Point mutants of a minibinder against a Verrucomicrobiaceae DUF1877 family protein

The target is a DUF1877 family protein from Verrucomicrobiaceae, or possibly one domain of it.

Target sequence: MLFPEDDTEFEAGRYLDIDKSWQIIHFLLTGDALDGDEPLCNAVMGGTEIGDVEVVYGPARFLLPEQVVEVATALTSISEDELWNRFDIEAARKAEIYPQGWTGSETDRSYVLNHFKCLKTYFVDAANAQEPVILYLS

Starting binder sequence: QKKKKKKSASEKYREALKRFKERYKFRLNDPNDEEKSRVLFGAYILRFRFGPDFSEEERLARLEALVRKIAAREEKLRQ

Predicted complex (target, then binder):
Amino acid sequence: MLFPEDDTEFEAGRYLDIDKSWQIIHFLLTGDALDGDEPLCNAVMGGTEIGDVEVVYGPARFLLPEQVVEVATALTSISEDELWNRFDIEAARKAEIYPQGWTGSETDRSYVLNHFKCLKTYFVDAANAQEPVILYLS
Amino acid sequence: QKKKKKKSASEKYREALKRFKERYKFRLNDPNDEEKSRVLFGAYILRFRFGPDFSEEERLARLEALVRKIAAREEKLRQ
């Protein structure tokens, strides 16, 4: 059976692109470069691998609607200021957080927090719709 | 008796990041290379729907099909 032929999954409202902010956001949320504790590790890097098919830079992963709710709840408990107060230039440098060169400048802060705000809104919207999500790096 | 452990998702992504850095190595070291500001190693999150009353097997098959569609699209965008 083929997947429905409708390509609506790629409409701007159906997916979120957090660009190069993914690893620093994951690191600030969990304290780990790629792993970490649930539910916050599932905001960016976690989830259950989908088969053996890789999407450019590794396996796609999914979260069930219940997991999406847990992530959304945890994300909304963290203010933008609280997230950024976790930033530590030496920790980020030592962990080699992609794309490296994080200095904690106002440019870095605005870039990271704008994407974090989008991530929060996206997970809340998905949770309210009781939708699962797929996460992937590309 | 040897039993090869499957790589975790984090190990796979660490290897992918290493391959990415090797592919774009000299461009990343060139301060005038505008191409590196356009090179994407980003994250995407996609909402989707299973539809009503699919069995677990049907759900998995649909997820794999969607992932193959995503992978094909992402590869085409990089050409």

All structures and binding outcomes described here are computational predictions, not measurements.

The Y44L mutation, in the binder's strand, ranks lower than the starting design, which is the initial baseline. The tyrosine lies against target Y15, D17, Y136 and S138, and its backbone hydrogen bonds to that of Y136. Leucine replaces the flat ring with a branched aliphatic group. The mutant cannot be placed reliably on the target, so the cause is uncertain, and Y44 stays.

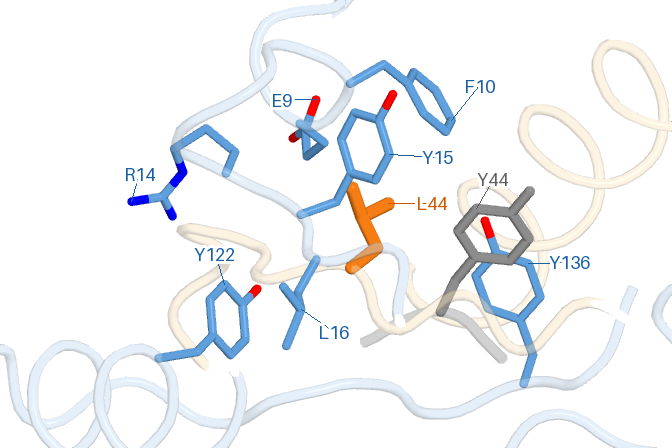
Y44L near target Y15, L16 and Y136, with the mutant laid onto the earlier pose; in close-ups the old side chain is gray, the new one orange and target residues blue. Dashes in these pictures mark polar contacts in a single prediction; a bond that most other predictions lack is treated as absent in the text.

V67L, in the binder's second helix, is predicted to be harmful. The valine sits on a hydrophobic patch formed by target I50, V53 and A60. Leucine is also nonpolar but reaches farther and may crowd the patch, although this mutant has no dependable pose in which to check that.

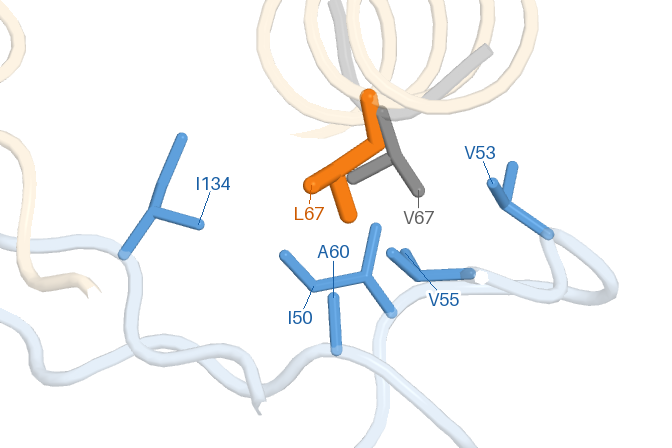
V67L with target I50, V53, V55, A60 and I134.

With K12N, in the binder's first helix, predicted binding is weaker. The lysine forms a salt bridge with target E49 and rests against P59. The short, neutral asparagine cannot supply that charge pairing, a plausible reason for the decline, but the mutant's position on the target is too uncertain to assign new contacts.

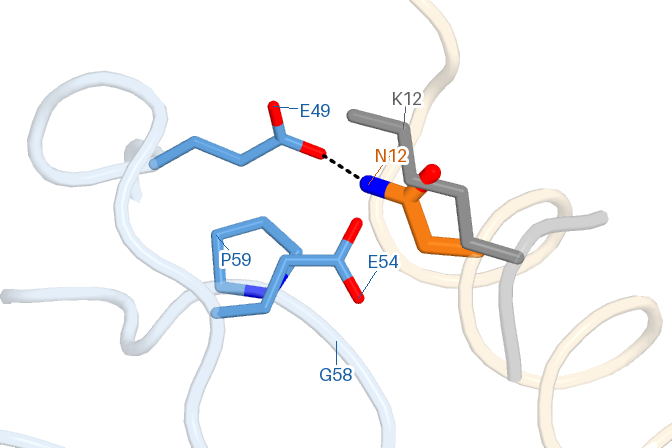
K12N with target E49, E54, G58 and P59.

Y44G ranks far higher than the baseline. Glycine gives up all of the tyrosine's packing and keeps the backbone hydrogen bond to target Y136. Elsewhere, binder K21 gains a hydrogen bond to the backbone of target E96, and binder L46 and R49 pack against target F10 and E131, respectively. Binder A71 leaves target V55, and binder R78 loses its hydrogen bond to target S138. Since leucine ranks below tyrosine, the trend is not simply one of size; having no side chain at all may let the strand settle more comfortably into the target's sheet. This mutant becomes the baseline.

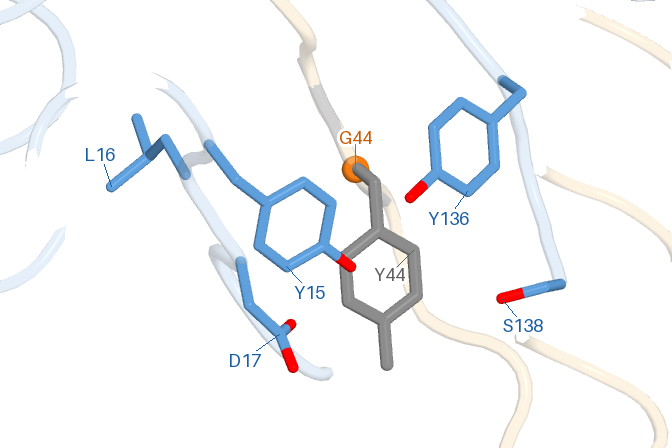
Y44G with target Y15, L16, D17, Y136 and S138.

K25P, in the loop after the binder's first helix, is computed to be favorable. Neither lysine nor proline makes a lasting contact with the target, but binder L40 now packs against target K20, and the backbone of binder R47 gains a hydrogen bond to target R14. Proline restricts backbone rotation and may steady the loop, an indirect effect that the contacts cannot confirm. The baseline now carries both Y44G and K25P.

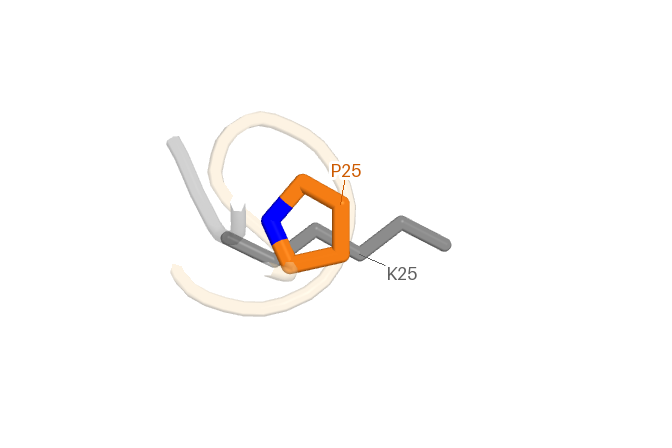
K25P, with no target residue near enough to be drawn.

L40G, in the loop leading into the binder's strand, is predicted to be harmless, ranking about level with the baseline. The leucine's packing against target K20 disappears, while the backbone hydrogen bond to target Y57 survives and binder S10 picks up a contact with target L34. The side chain therefore seems to contribute little. With no gain, the mutation is not carried forward.

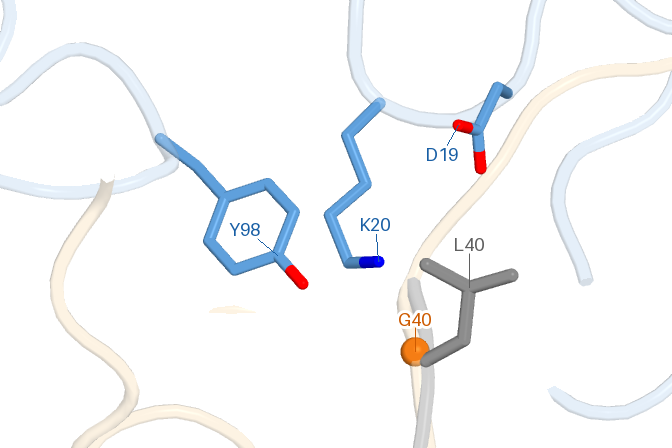
L40G with target D19, K20 and Y98.

Predicted binding weakens with L46Y, in the binder's strand. The leucine lies among target E9, F10 and Y15 and pairs through its backbone with I134. Tyrosine retains all this, also touches target R14, and adds hydrogen bonds to the backbones of E9 and F10 and from its own backbone to Y122. The added contacts do not explain the lower rank, though a rigid ring may fit this space less well than leucine does.

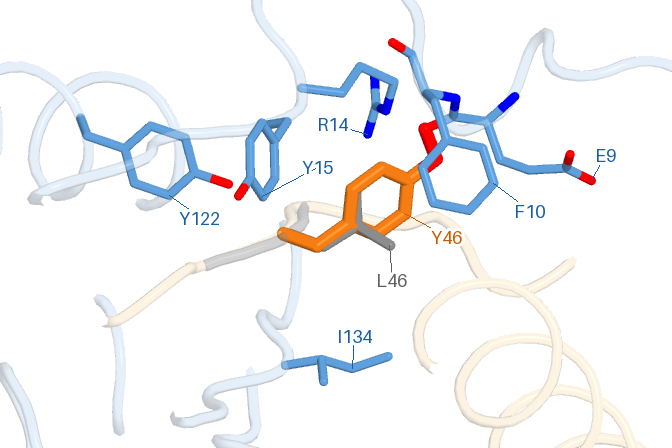
L46Y with target E9, F10, R14, Y15, Y122 and I134.

F41R, just before the binder's strand, is computed to be strongly unfavorable. The phenylalanine occupies a largely aromatic pocket of target W22, Y57, Y98 and L137, with its backbone hydrogen bonded to W22 and Y98. Arginine abandons these contacts for a salt bridge with target D17 and backbone pairing with S138, and neighboring binder L40 loses its bond to target Y57. The new charge pair is apparently poor compensation for vacating a hydrophobic pocket.

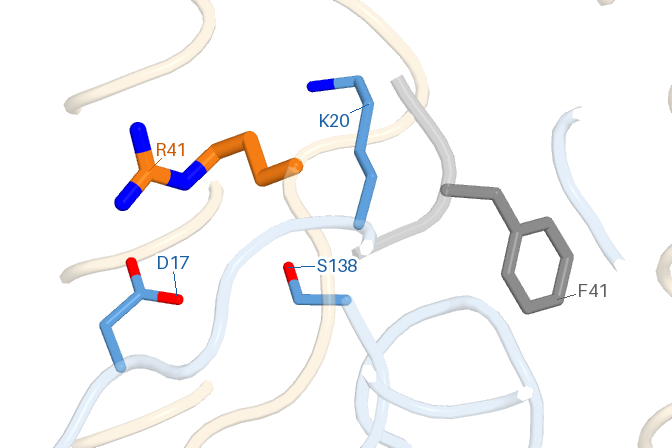
F41R near target D17, K20 and S138, with the old binder laid onto the new pose.

The F48L mutant, altered in the loop after the binder's strand, ranks lower. The phenylalanine covers target P132, V133 and I134. Leucine keeps P132 and I134 and the backbone pairing with P132, and gains a backbone hydrogen bond to target R14, but no longer reaches V133. The broader ring probably covers this nonpolar surface better.

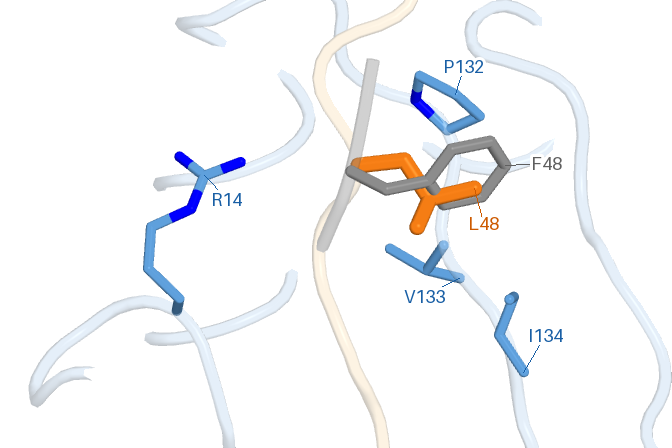
F48L with target R14, P132, V133 and I134.

A16I, in the binder's first helix, is predicted to be harmful. Both side chains touch target Y57, so the changes lie elsewhere. Binder F26 gains contacts with target K20 and P99, and binder S10 with target L34, while binder L40 leaves target K20 and the backbone of binder F41 loses its bond to target Y98. The bulkier, beta-branched isoleucine may disturb the close fit of helix and loop around Y57.

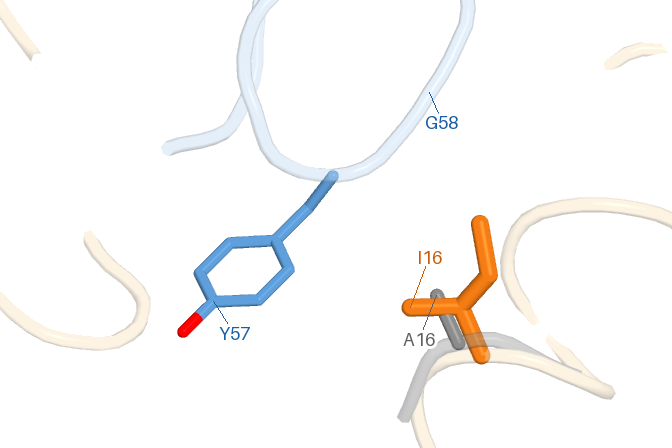
A16I with target Y57 and G58.

For F20P, one turn farther along that helix, predicted binding is weaker than for the baseline. The phenylalanine packs against target Y57 and Y98, whereas proline has no persistent contact. Hydrogen bonds from binder K21, L40 and F41 to target E96, Y57 and Y98, respectively, also vanish, although binder L17 and R78 gain some packing. Loss of the ring and proline's tendency to disrupt helices could both contribute.

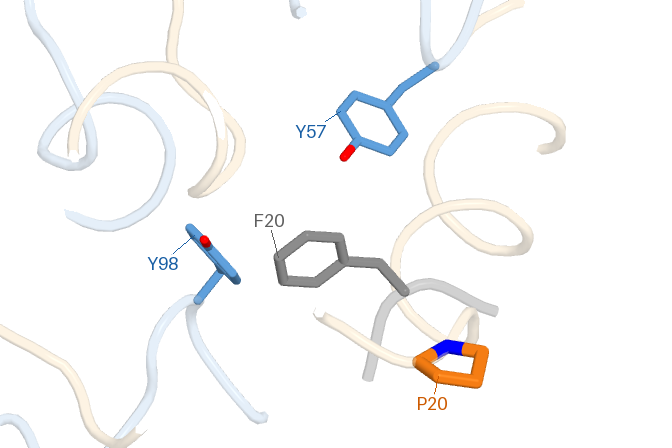
F20P with target Y57 and Y98.

F41I ranks lower than the baseline. Unlike arginine, isoleucine stays in the pocket of target W22, Y57, Y98 and L137 and preserves the backbone hydrogen bonds there. However, binder L40 and R78 lose their bonds to target Y57, and binder A9 loses its bond to target E49. The milder penalty compared with F41R suggests that hydrophobicity meets part of the pocket's needs and that an aromatic ring fits better still.

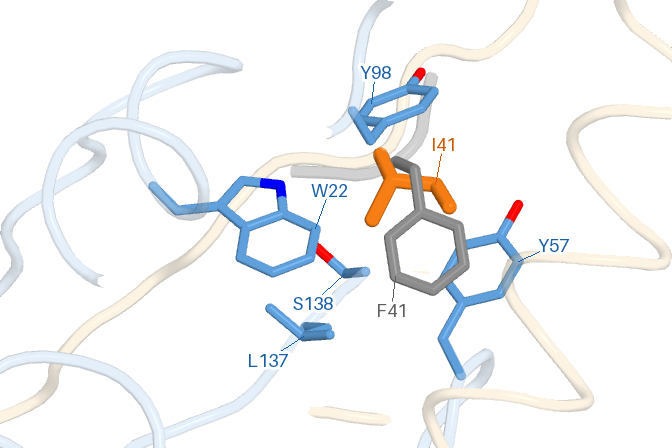
F41I with target W22, Y57, Y98, L137 and S138.

L63K, in the binder's second helix, is predicted to be very harmful. The leucine nestles against target I50, F62 and I134, all hydrophobic. In the mutant the binder adopts a different pose, with the lysine beside target S110, Y111 and N114. The cost of burying a charge in the original patch is a likely reason for the move.

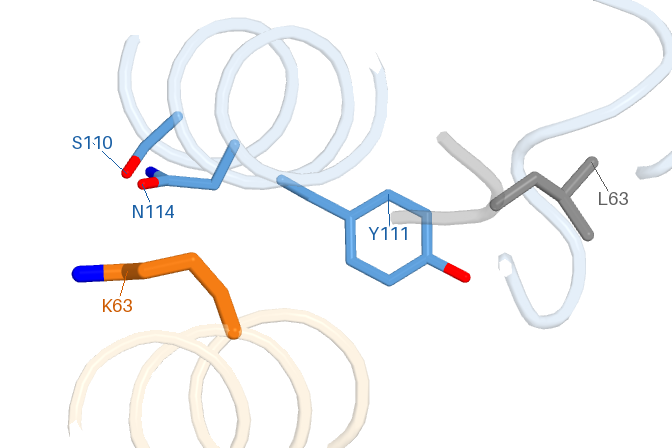
L63K near target S110, Y111 and N114, with the old binder laid onto the new pose.

R49Q, in the loop following the binder's strand, leaves predicted binding essentially unchanged. The arginine forms salt bridges with target E5 and E131 but also lies close to the positively charged target R14. Glutamine sheds both the attraction and the repulsion, while still packing against E131 and hydrogen bonding to it. These effects may roughly cancel, and the baseline keeps R49.

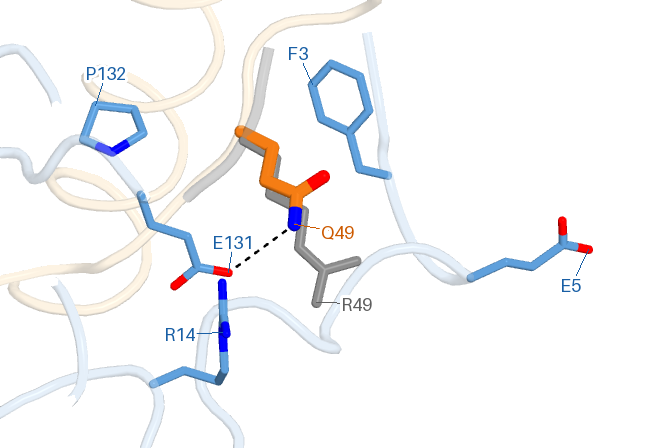
R49Q with target F3, E5, R14, E131 and P132.

At the next position in that loop, F50H is computed to be unfavorable. The phenylalanine rests on target P132, and histidine touches both P132 and P65. Elsewhere, the salt bridge between binder R62 and target E9 is lost, as is the hydrogen bond from binder R78 to target Y57. The more polar ring may be a poorer partner for proline, though the local contacts show no loss.

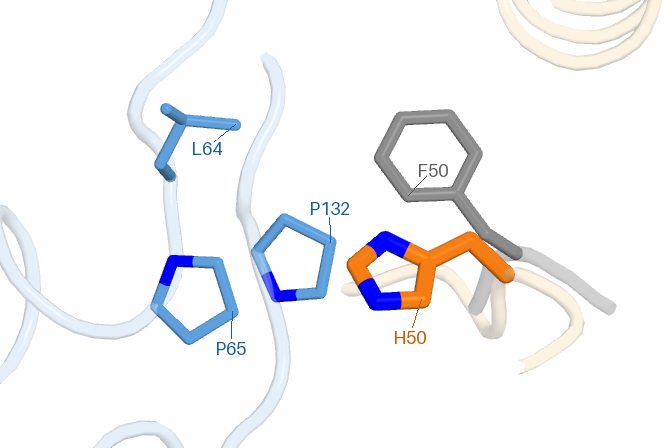
F50H with target L64, P65 and P132.

The R73V mutant, in the binder's second helix, ranks far lower. The long arginine side chain lies against the rings of target F10 and Y15, whereas valine touches only target F3. Binder R47 also loses its hydrogen bond to the backbone of target G13, and gains that include a salt bridge between binder K69 and target D7 do not make up the difference. Arginine's reach and flat, charged tip probably suit this aromatic surface, and valine is also less at home in a helix.

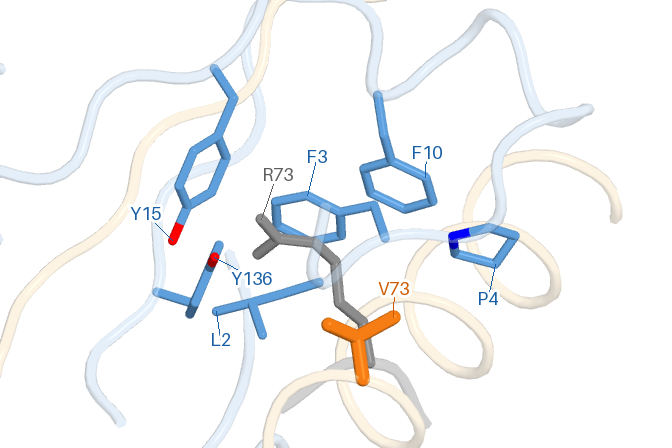
R73V with target F3, F10, Y15 and Y136.

Predicted binding is much weaker with L46F. Like the leucine, phenylalanine contacts target E9, F10 and Y15 and pairs with I134, and its backbone adds a hydrogen bond to Y122. Binder R62 loses its salt bridge with target E9, but the contacts otherwise say little about so large a drop. A ring may be awkward here, with the hydroxyl in L46Y recovering part of the cost through its hydrogen bonds.

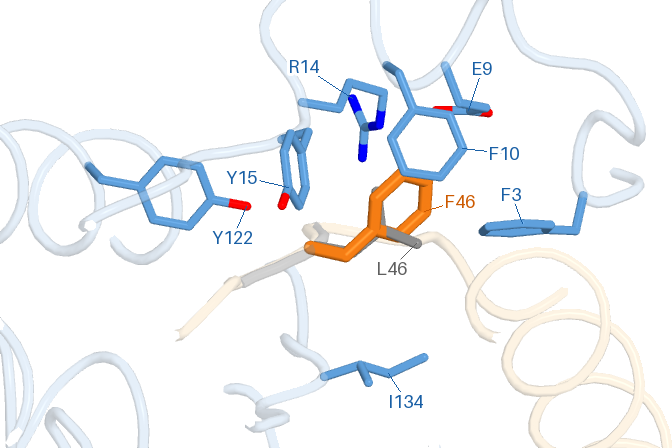
L46F with target F3, E9, F10, R14, Y15, Y122 and I134.

L46T is computed to be highly unfavorable. Threonine hydrogen bonds to the backbones of target E9 and R14 and keeps the pairing with I134, but it no longer packs against F10 or Y15. Binder R47 loses a backbone bond to target R14 and its contact with D125, and the salt bridge from binder R62 to target E9 breaks. Together with the aromatic mutants, this suggests a site that needs nonpolar filling of about leucine's size and shape.

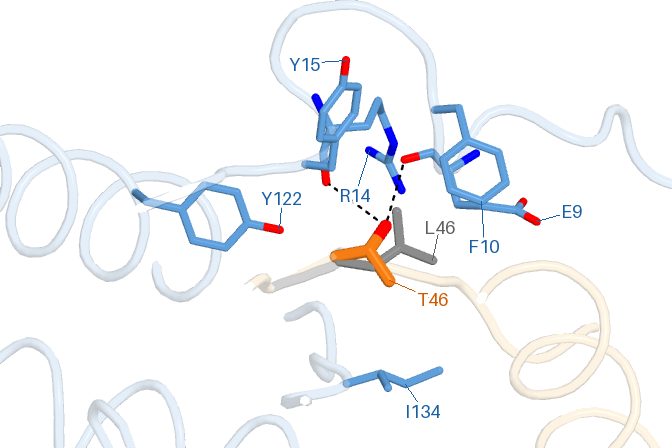
L46T with target E9, F10, R14, Y15, Y122 and I134.

The best design overall combines Y44G and K25P. It ranks far higher than the starting binder, and its interface is predicted with confidence.

Final binder sequence: QKKKKKKSASEKYREALKRFKERYPFRLNDPNDEEKSRVLFGAGILRFRFGPDFSEEERLARLEALVRKIAAREEKLRQ

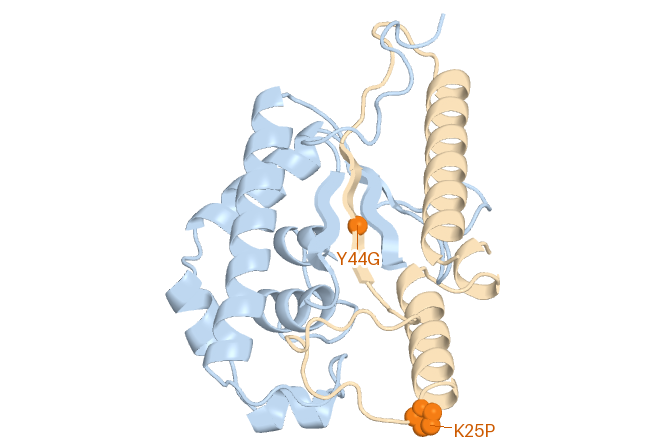
The whole final complex, with the target in pale blue, the binder in pale orange and the side chains that differ from the start as orange spheres.

For this target, the predictions favor a binder strand that pairs through its backbone with target R14 to D19 on one side and P132 to S138 on the other. On that strand they favor glycine at binder position 44 and leucine at 46. At its ends they favor phenylalanine at 41, in the pocket of target W22, Y57, Y98 and L137, and at 48 and 50, over the surface around target P132.

In the binder's first helix, the predictions favor lysine at 12 opposite target E49, a small residue at 16 against target Y57, and an aromatic ring at 20 against target Y57 and Y98. In the second, they favor compact hydrophobic residues, L63 and V67, on the patch around target I50, and a long arginine at 73 across target F10 and Y15. Binder Y13 and I45 also pack extensively, but their preferences are untested. Proline at binder position 25 is predicted to help without touching the target, while positions 40 and 49 tolerate glycine and glutamine, respectively.

The changes to avoid, by these predictions, are charges at the hydrophobic binder positions 41 and 63, rings or a small polar residue at 46, added bulk at 16 or 67, proline at 20, and shorter, uncharged side chains at 12 or 73. New hydrogen bonds or salt bridges are not predicted to make up for a poorer hydrophobic fit.